# Fitting a nanobody to an ABM domain-containing protein

How do you cover a patch of hydrophobic side chains while also accommodating the polar and charged groups beside it? That is the problem posed by this site on an ABM domain-containing protein from Alphaproteobacteria, where helices, strands and loops meet.

Target sequence: MTETDSSTVVHLVARLVPRPGKADELAEAITDLLPQVRAEPGCIAYIAHESRDDPGVIVMIEAWANQAALDAHAAAPAFTGLAARFDSLLTEPPTLERLTRLD

Starting nanobody (VHH): EVQLLESGGGEVQPGGSLRLSCAASGFWFSMNVMSWYRQAPGKQREWVSTISMYGTELYAESVKGRFTISRDNAKNTLYLQMSSLRAEDTAVYYCAKNKTFDLADADEESSFDYWGQGTLVTVKP

Computed backbone of the complex, before any changes:
Amino acid sequence: MTETDSSTVVHLVARLVPRPGKADELAEAITDLLPQVRAEPGCIAYIAHESRDDPGVIVMIEAWANQAALDAHAAAPAFTGLAARFDSLLTEPPTLERLTRLD
Amino acid sequence: EVQLLESGGGEVQPGGSLRLSCAASGFWFSMNVMSWYRQAPGKQREWVSTISMYGTELYAESVKGRFTISRDNAKNTLYLQMSSLRAEDTAVYYCAKNKTFDLADADEESSFDYWGQGTLVTVKP
């Protein structure tokens, strides 16, 4: 079996823009699911931030062991439960940016 | 209202290339698993390729290495780049939206709830 190097880790940033009046509800919904997501197979980092430049906007900084782990997260109850609320909570779809570490 | 509008079909010689597009509206395209299917005359619709919302690509064995699925979430558009086309690739090609986020059933037609009207690809004999 060929060695799997750390470059197979998937890093991404997700940006979630709440509807007017929904910022606190969005933040609570996300913070409530953090322990469950962090327990998912292959979750390396799952960290919620409030944007200092765009008040109310949530930025997720994430790392997953591989693409399969990230795809499984998208199908898992924590994410699908949150995603079912996106139409009521968000003004637009979450934006996702996959990243490659420079070091 | 969910709409999927395919374009880019046409006639091509064997060995040729085409790029199909599927313009999506009425749902959050970036949050959905999307697929291409095709149906040759007199045959059942068959799965061609699937792309997850995070960009994982799956291909039927018959097209692997010749077709490339991609998505542009900013334009709400799904693509299929077809190369090395053969007569057996002649079919109506359909864009499809998956009911779920799961890739386990990506090749199951029943996993999809909305379909386009299709675009015809004809590879000349």
């Amino acid at each position: 079996m060929t060695e799997t190097d750390s470059s197979t880790v998937v890093h991404l940033v997700a940006r979630l823009v709440p509807r007017p009046g929904k910022a606190d509800e969005l933040a609570e919904a996300i913070t409530d699911l953090l322990p469950q997501v962090r327990a998912e197979p292959g979750c390396i980092a799952y960290i919620a931030h409030e944007s200092r430049d765009d008040p109310g906007v949530i930025v997720m900084i994430e790392a997953w062991a591989n693409q399969a782990a990230l795809d499984a997260h998208a199908a898992a109850p924590a994410f699908t439960g949150l995603a079912a609320r996106f139409d009521s909570l968000l003004t637009e779809p979450p934006t996702l940016e996959r990243l490659t570490r420079l070091d | 209202e969910v709409q999927l509008l395919e374009s880019g079909g046409g006639e091509v010689q064997p060995g040729g290339s085409l790029r199909l597009s599927c313009a999506a509206s009425g749902f959050w395209f970036s949050m959905n698993v999307m697929s291409w299917y095709r149906q040759a005359p007199g045959k059942q619709r068959e799965w061609v390729s699937t792309i997850s919302m995070y960009g994982t690509e799956l291909y039927a064995e018959s097209v692997k290495g010749r077709f490339t699925i991609s998505r542009d979430n900013a334009k709400n558009t799904l693509y299929l780049q077809m190369s090395s086309l053969r007569a057996e690739d002649t079919a109506v090609y359909y864009c499809a939206k998956n009911k779920t986020f799961d890739l386990a059933d990506a090749d199951e037609e029943s996993s999809f709830d909305y379909w386009g009207q299709g675009t015809l690809v004809t590879v000349k004999p």

Numbering is sequential along each chain, with no antibody scheme. The structures are predictions, and every effect on binding is a computer's judgment of the modelled interface, not a measurement. Each mutant is built on and compared with the current lead, initially the starting design.

## CDR2 and CDR3 against the helices

M53Y in CDR2 with D102M in CDR3 gives a poorer predicted binder. In the lead, M53 rests against target A74 and F79, and D102 against target A75. The mutant cannot be placed reliably, so neither the bulkier ring nor the lost charge can be singled out.

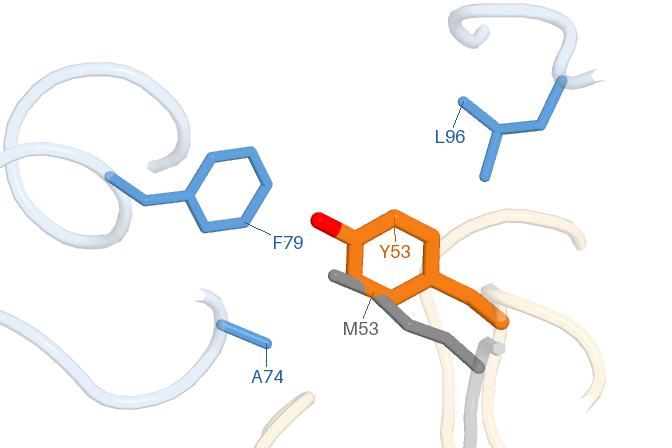
M53Y beside target A74, F79 and L96, with the old side chain gray, the new one orange and target residues blue. Throughout, dashed lines are the polar contacts of just the one model drawn; the text goes by what most predictions agree on, which may be fewer bonds.

With T56D in CDR2, computed binding goes down sharply. T56 hydrogen-bonds to target Q67 and D71, whereas the mutant has no dependable binding geometry. A likely reason is that aspartate removes a hydroxyl donor and puts a negative charge next to the target's carboxylate.

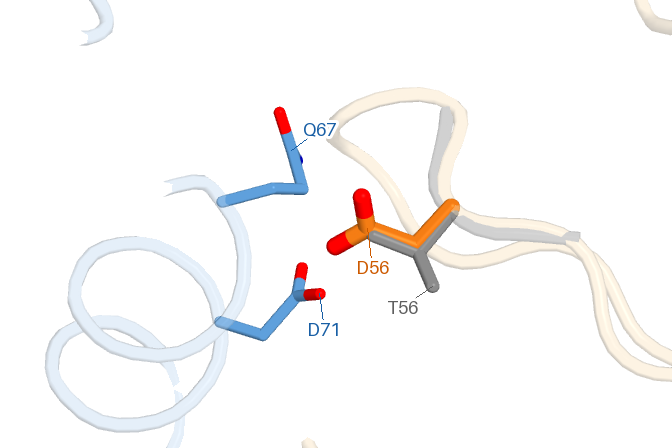
T56D overlaid on the earlier pose, with target Q67 and D71.

Y54E in CDR2 plus F101H in CDR3 is predicted to bind far worse. Y54 lies against target L12, L70, A74 and L96 and makes backbone hydrogen bonds to target Q67 and R98, while F101 covers target A74, T80 and A83. The new contacts are uncertain, but both replacements are more polar, which probably suits these largely nonpolar surfaces poorly.

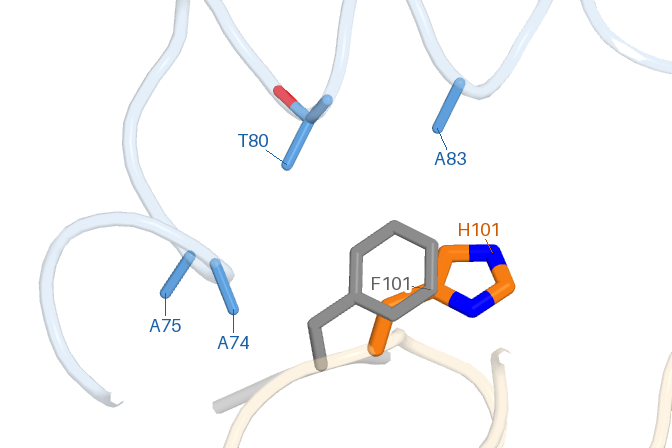
F101H overlaid on the earlier pose, with target A74, A75, T80 and A83.

S52G in CDR2 with F101Y leaves predicted binding about the same, and the lead stays. Glycine gives up the serine's hydrogen bond to target D71, and Y101 keeps target T80 and A83 but loses A74. Either those lost contacts matter little or the mutations offset each other.

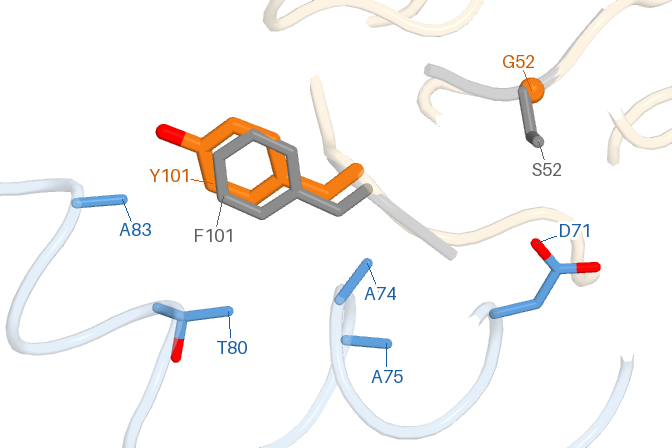
F101Y and S52G with target D71, A74, A75, T80 and A83.

F101W alone is expected to hurt. The phenylalanine's fit against target A74, T80 and A83 gives way to an uncertain placement. The larger indole may be hard to accommodate against this helical surface.

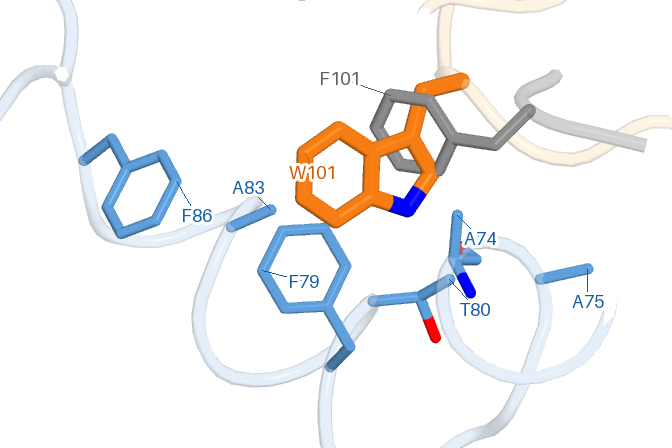
F101W among target A74, F79, T80, A83 and F86.

T56Q makes predicted binding much weaker. Glutamine can form hydrogen bonds, yet no reliable model shows it taking over those to target Q67 and D71. Since it is neutral, charge cannot explain both results at this position, and threonine's short reach and hydroxyl placement probably matter.

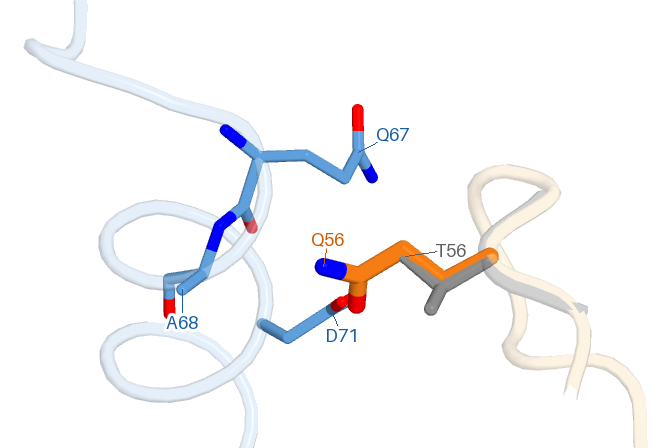
T56Q overlaid on the earlier pose, with target Q67, A68 and D71.

## The hydrophobic patch and its surroundings

W28F in CDR1 is a much poorer predicted binder. W28 spans target F86 and the loop residues E92, P93 and P94, and the mutant finds no convincing arrangement there. Aromatic faces stack well on proline rings, and a phenyl group may be too small to cover this stretch.

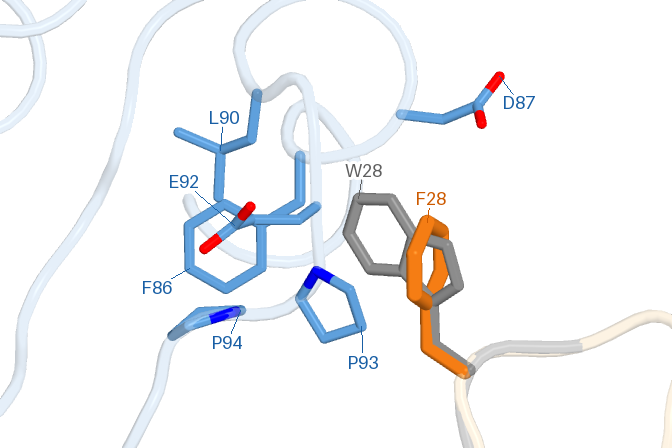
W28F overlaid on the earlier pose, with target F86, D87, L90, E92, P93 and P94.

S52G combined with M53L is predicted to bind better, and both mutations enter the current lead. The hydrogen bond to target D71 disappears again, and L53 only grazes target F79, where methionine met both A74 and F79. These contacts do not explain the gain, and neither mutation is tested alone.

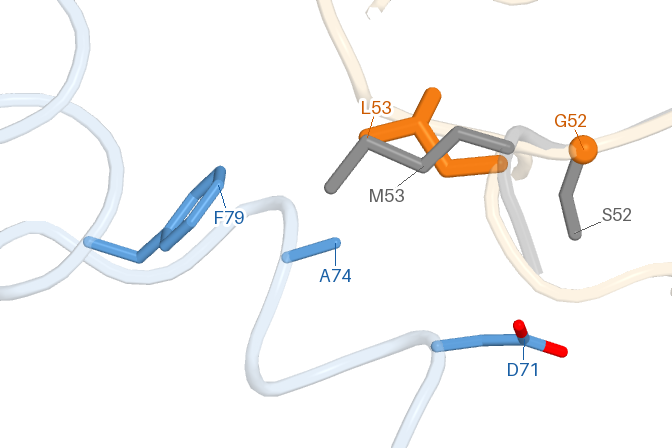
M53L and S52G near target D71, A74 and F79.

On adding A104K in CDR3, computed binding goes up, so the lysine is carried forward. Neither residue has a stable contact with the target. A longer-range attraction to this acidic protein is possible, but the contacts offer no explanation.

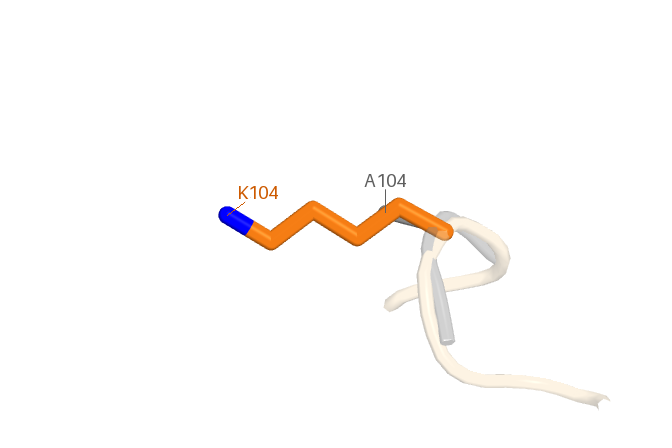
A104K, with no target residue close enough to draw.

E57I in CDR2 weakens predicted binding. Neither glutamate nor isoleucine engages the target consistently, although the neighboring T56 gains a packing contact with target D71. That leaves the decline unexplained.

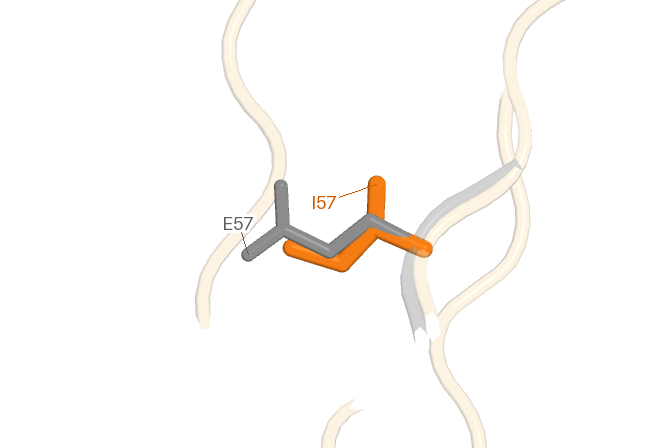
E57I, with no target residue near enough to show.

M31V in CDR1 is expected to hurt badly. M31 reaches target F79, F86 and P94, while the valine mutant yields no trustworthy complex. A short, branched side chain plausibly leaves this hydrophobic cluster underfilled.

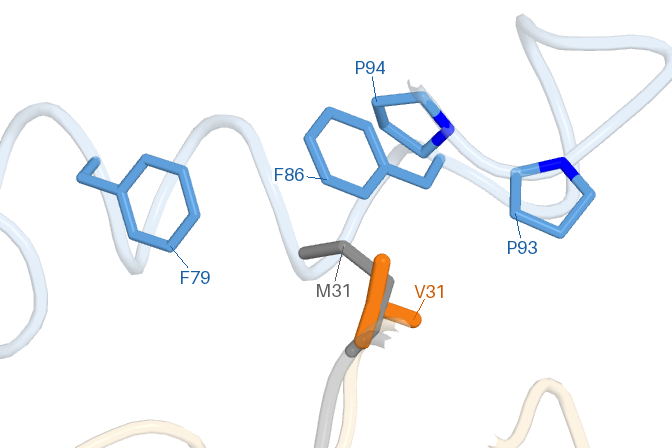
M31V facing target F79, F86, P93 and P94.

## Around target D71

Pairing T56N with L103V in CDR3 sends computed binding far down. In the lead, T56 hydrogen-bonds to target Q67 and D71, and L103 leans on that same aspartate. Where the replacements sit is unclear. The loss fits the other changes at position 56, though shortening the leucine could contribute.

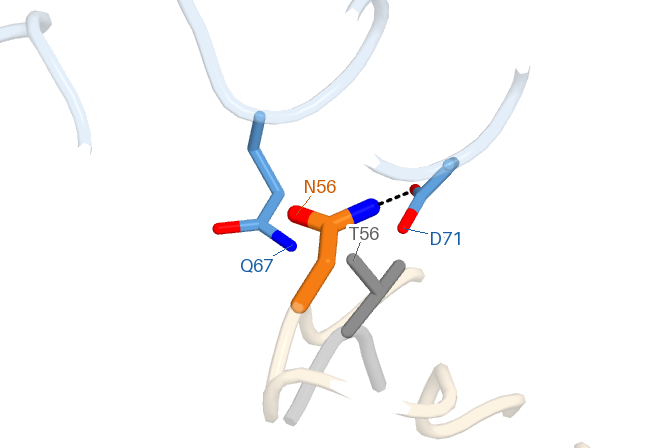
T56N next to target Q67 and D71.

L103K by itself is predicted to bind much worse. Leucine's contact with target D71 might suggest room for a salt bridge, but no well-defined complex emerges with lysine. Leucine's branched, nonpolar shape may matter more here than an opposite charge.

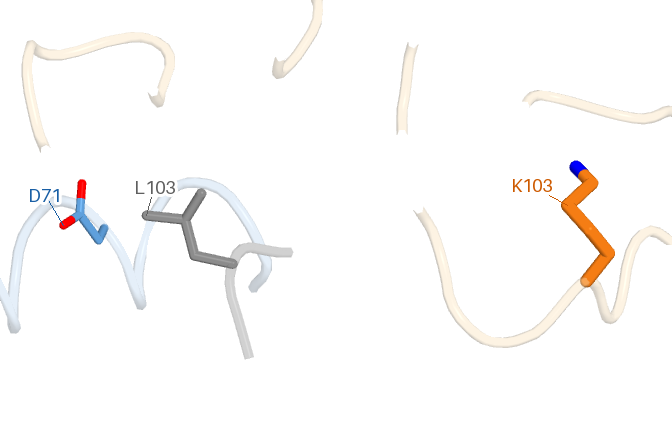
L103K overlaid on the earlier pose, with target D71.

## Nonpolar contacts across the CDRs

M31F is a better predicted binder and becomes the current lead. F31 keeps methionine's contacts with target F79, F86 and P94 and adds A83 and L96. Elsewhere, W28 regains its starting contact with target P94, L53 reaches target L96, and F101 loses target T80. The progression from valine through methionine to phenylalanine suggests that this cluster rewards fuller hydrophobic filling, perhaps helped by contact between aromatic rings.

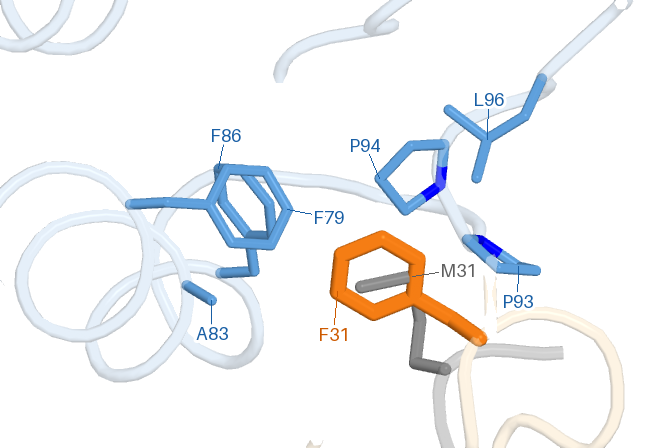
M31F among target F79, A83, F86, P93, P94 and L96.

With W28Y and L103F together, predicted binding is far weaker. W28's spread from target F86 to P94 and L103's contact with target D71 have no reliable counterparts in the mutant. Both positions are sensitive when changed alone, so either mutation could be responsible.

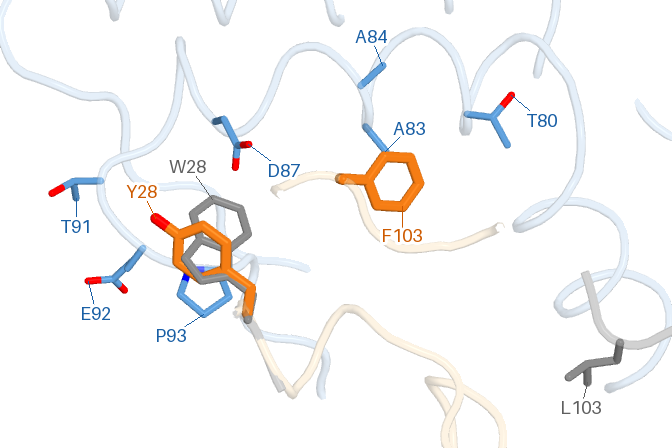
W28Y and L103F overlaid on the earlier pose, with target residues including T80, A83, D87, E92 and P93.

Y54L with D102N makes a much poorer predicted binder. The lead sets Y54 against target L12, L70, A74 and L96, and D102 against target A75, but the mutant's placement is unresolved. Leucine may lack the ring's reach and flat face. However, neither position is ever changed alone, so the cause stays open.

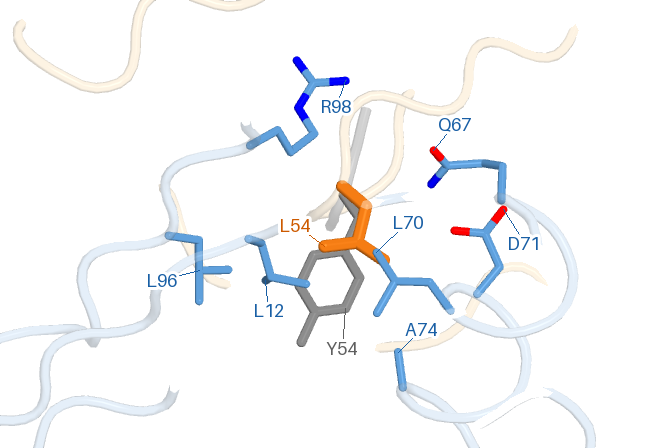
Y54L overlaid on the earlier pose, with target L12, Q67, L70, A74, L96 and R98.

F31M plus F101H is predicted to bind worse. M31 retains target F79, F86 and P94 but drops A83 and L96. H101 still touches target A74 and F79 and gains a hydrogen bond to the A74 backbone, while losing A83. W28 also loses target P94, and L53 loses target F79 and L96. Undoing M31F probably contributes, though the histidine's share is unknown.

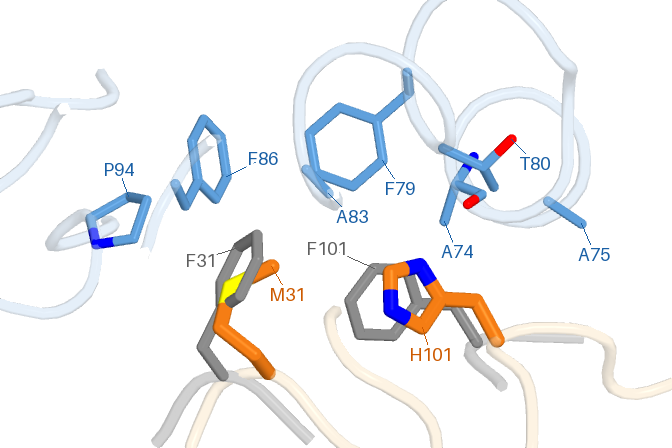
F31M and F101H with target A74, F79, A83, F86 and P94.

## The whole interface

The best design carries M31F, S52G, M53L and A104K. It is predicted to bind far better than the start, and its interface is modelled with confidence.

Final sequence: EVQLLESGGGEVQPGGSLRLSCAASGFWFSFNVMSWYRQAPGKQREWVSTIGLYGTELYAESVKGRFTISRDNAKNTLYLQMSSLRAEDTAVYYCAKNKTFDLKDADEESSFDYWGQGTLVTVKP

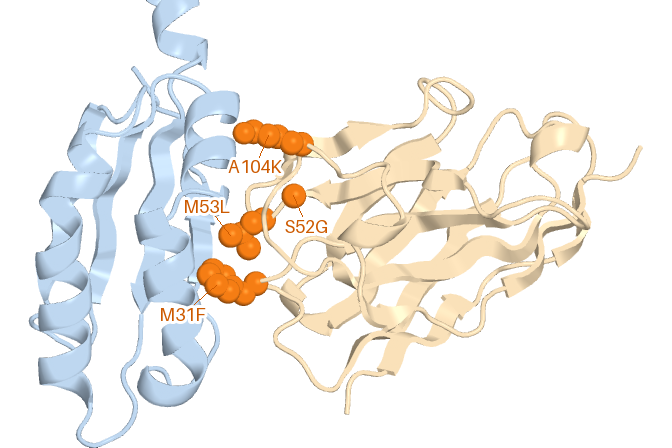
The final complex, with the target pale blue, the binder pale orange and side chains that differ from the start as orange spheres.

The predictions favor broad aromatic side chains in the binder's CDR1: tryptophan at 28 over target F86 and the E92 to P94 loop, and phenylalanine at 31 against the cluster around target F79 and F86. In CDR2, they favor threonine at 56 for hydrogen bonds to target Q67 and D71. Tyrosine at 54 against the target's leucines also looks worth keeping, as does G52 with L53, though that evidence comes from paired mutations. In CDR3, they favor phenylalanine at 101 (tyrosine may be tolerated), leucine at 103 and lysine at 104, despite the lysine's lack of a steady contact.

The same predictions argue against a smaller ring at 28, valine at 31, acids or amides at 56, isoleucine at 57, tryptophan at 101 and lysine at 103. Overall, they favor a binder that fills the hydrophobic surface closely and meets target D71 with a short, neutral hydrogen-bond donor.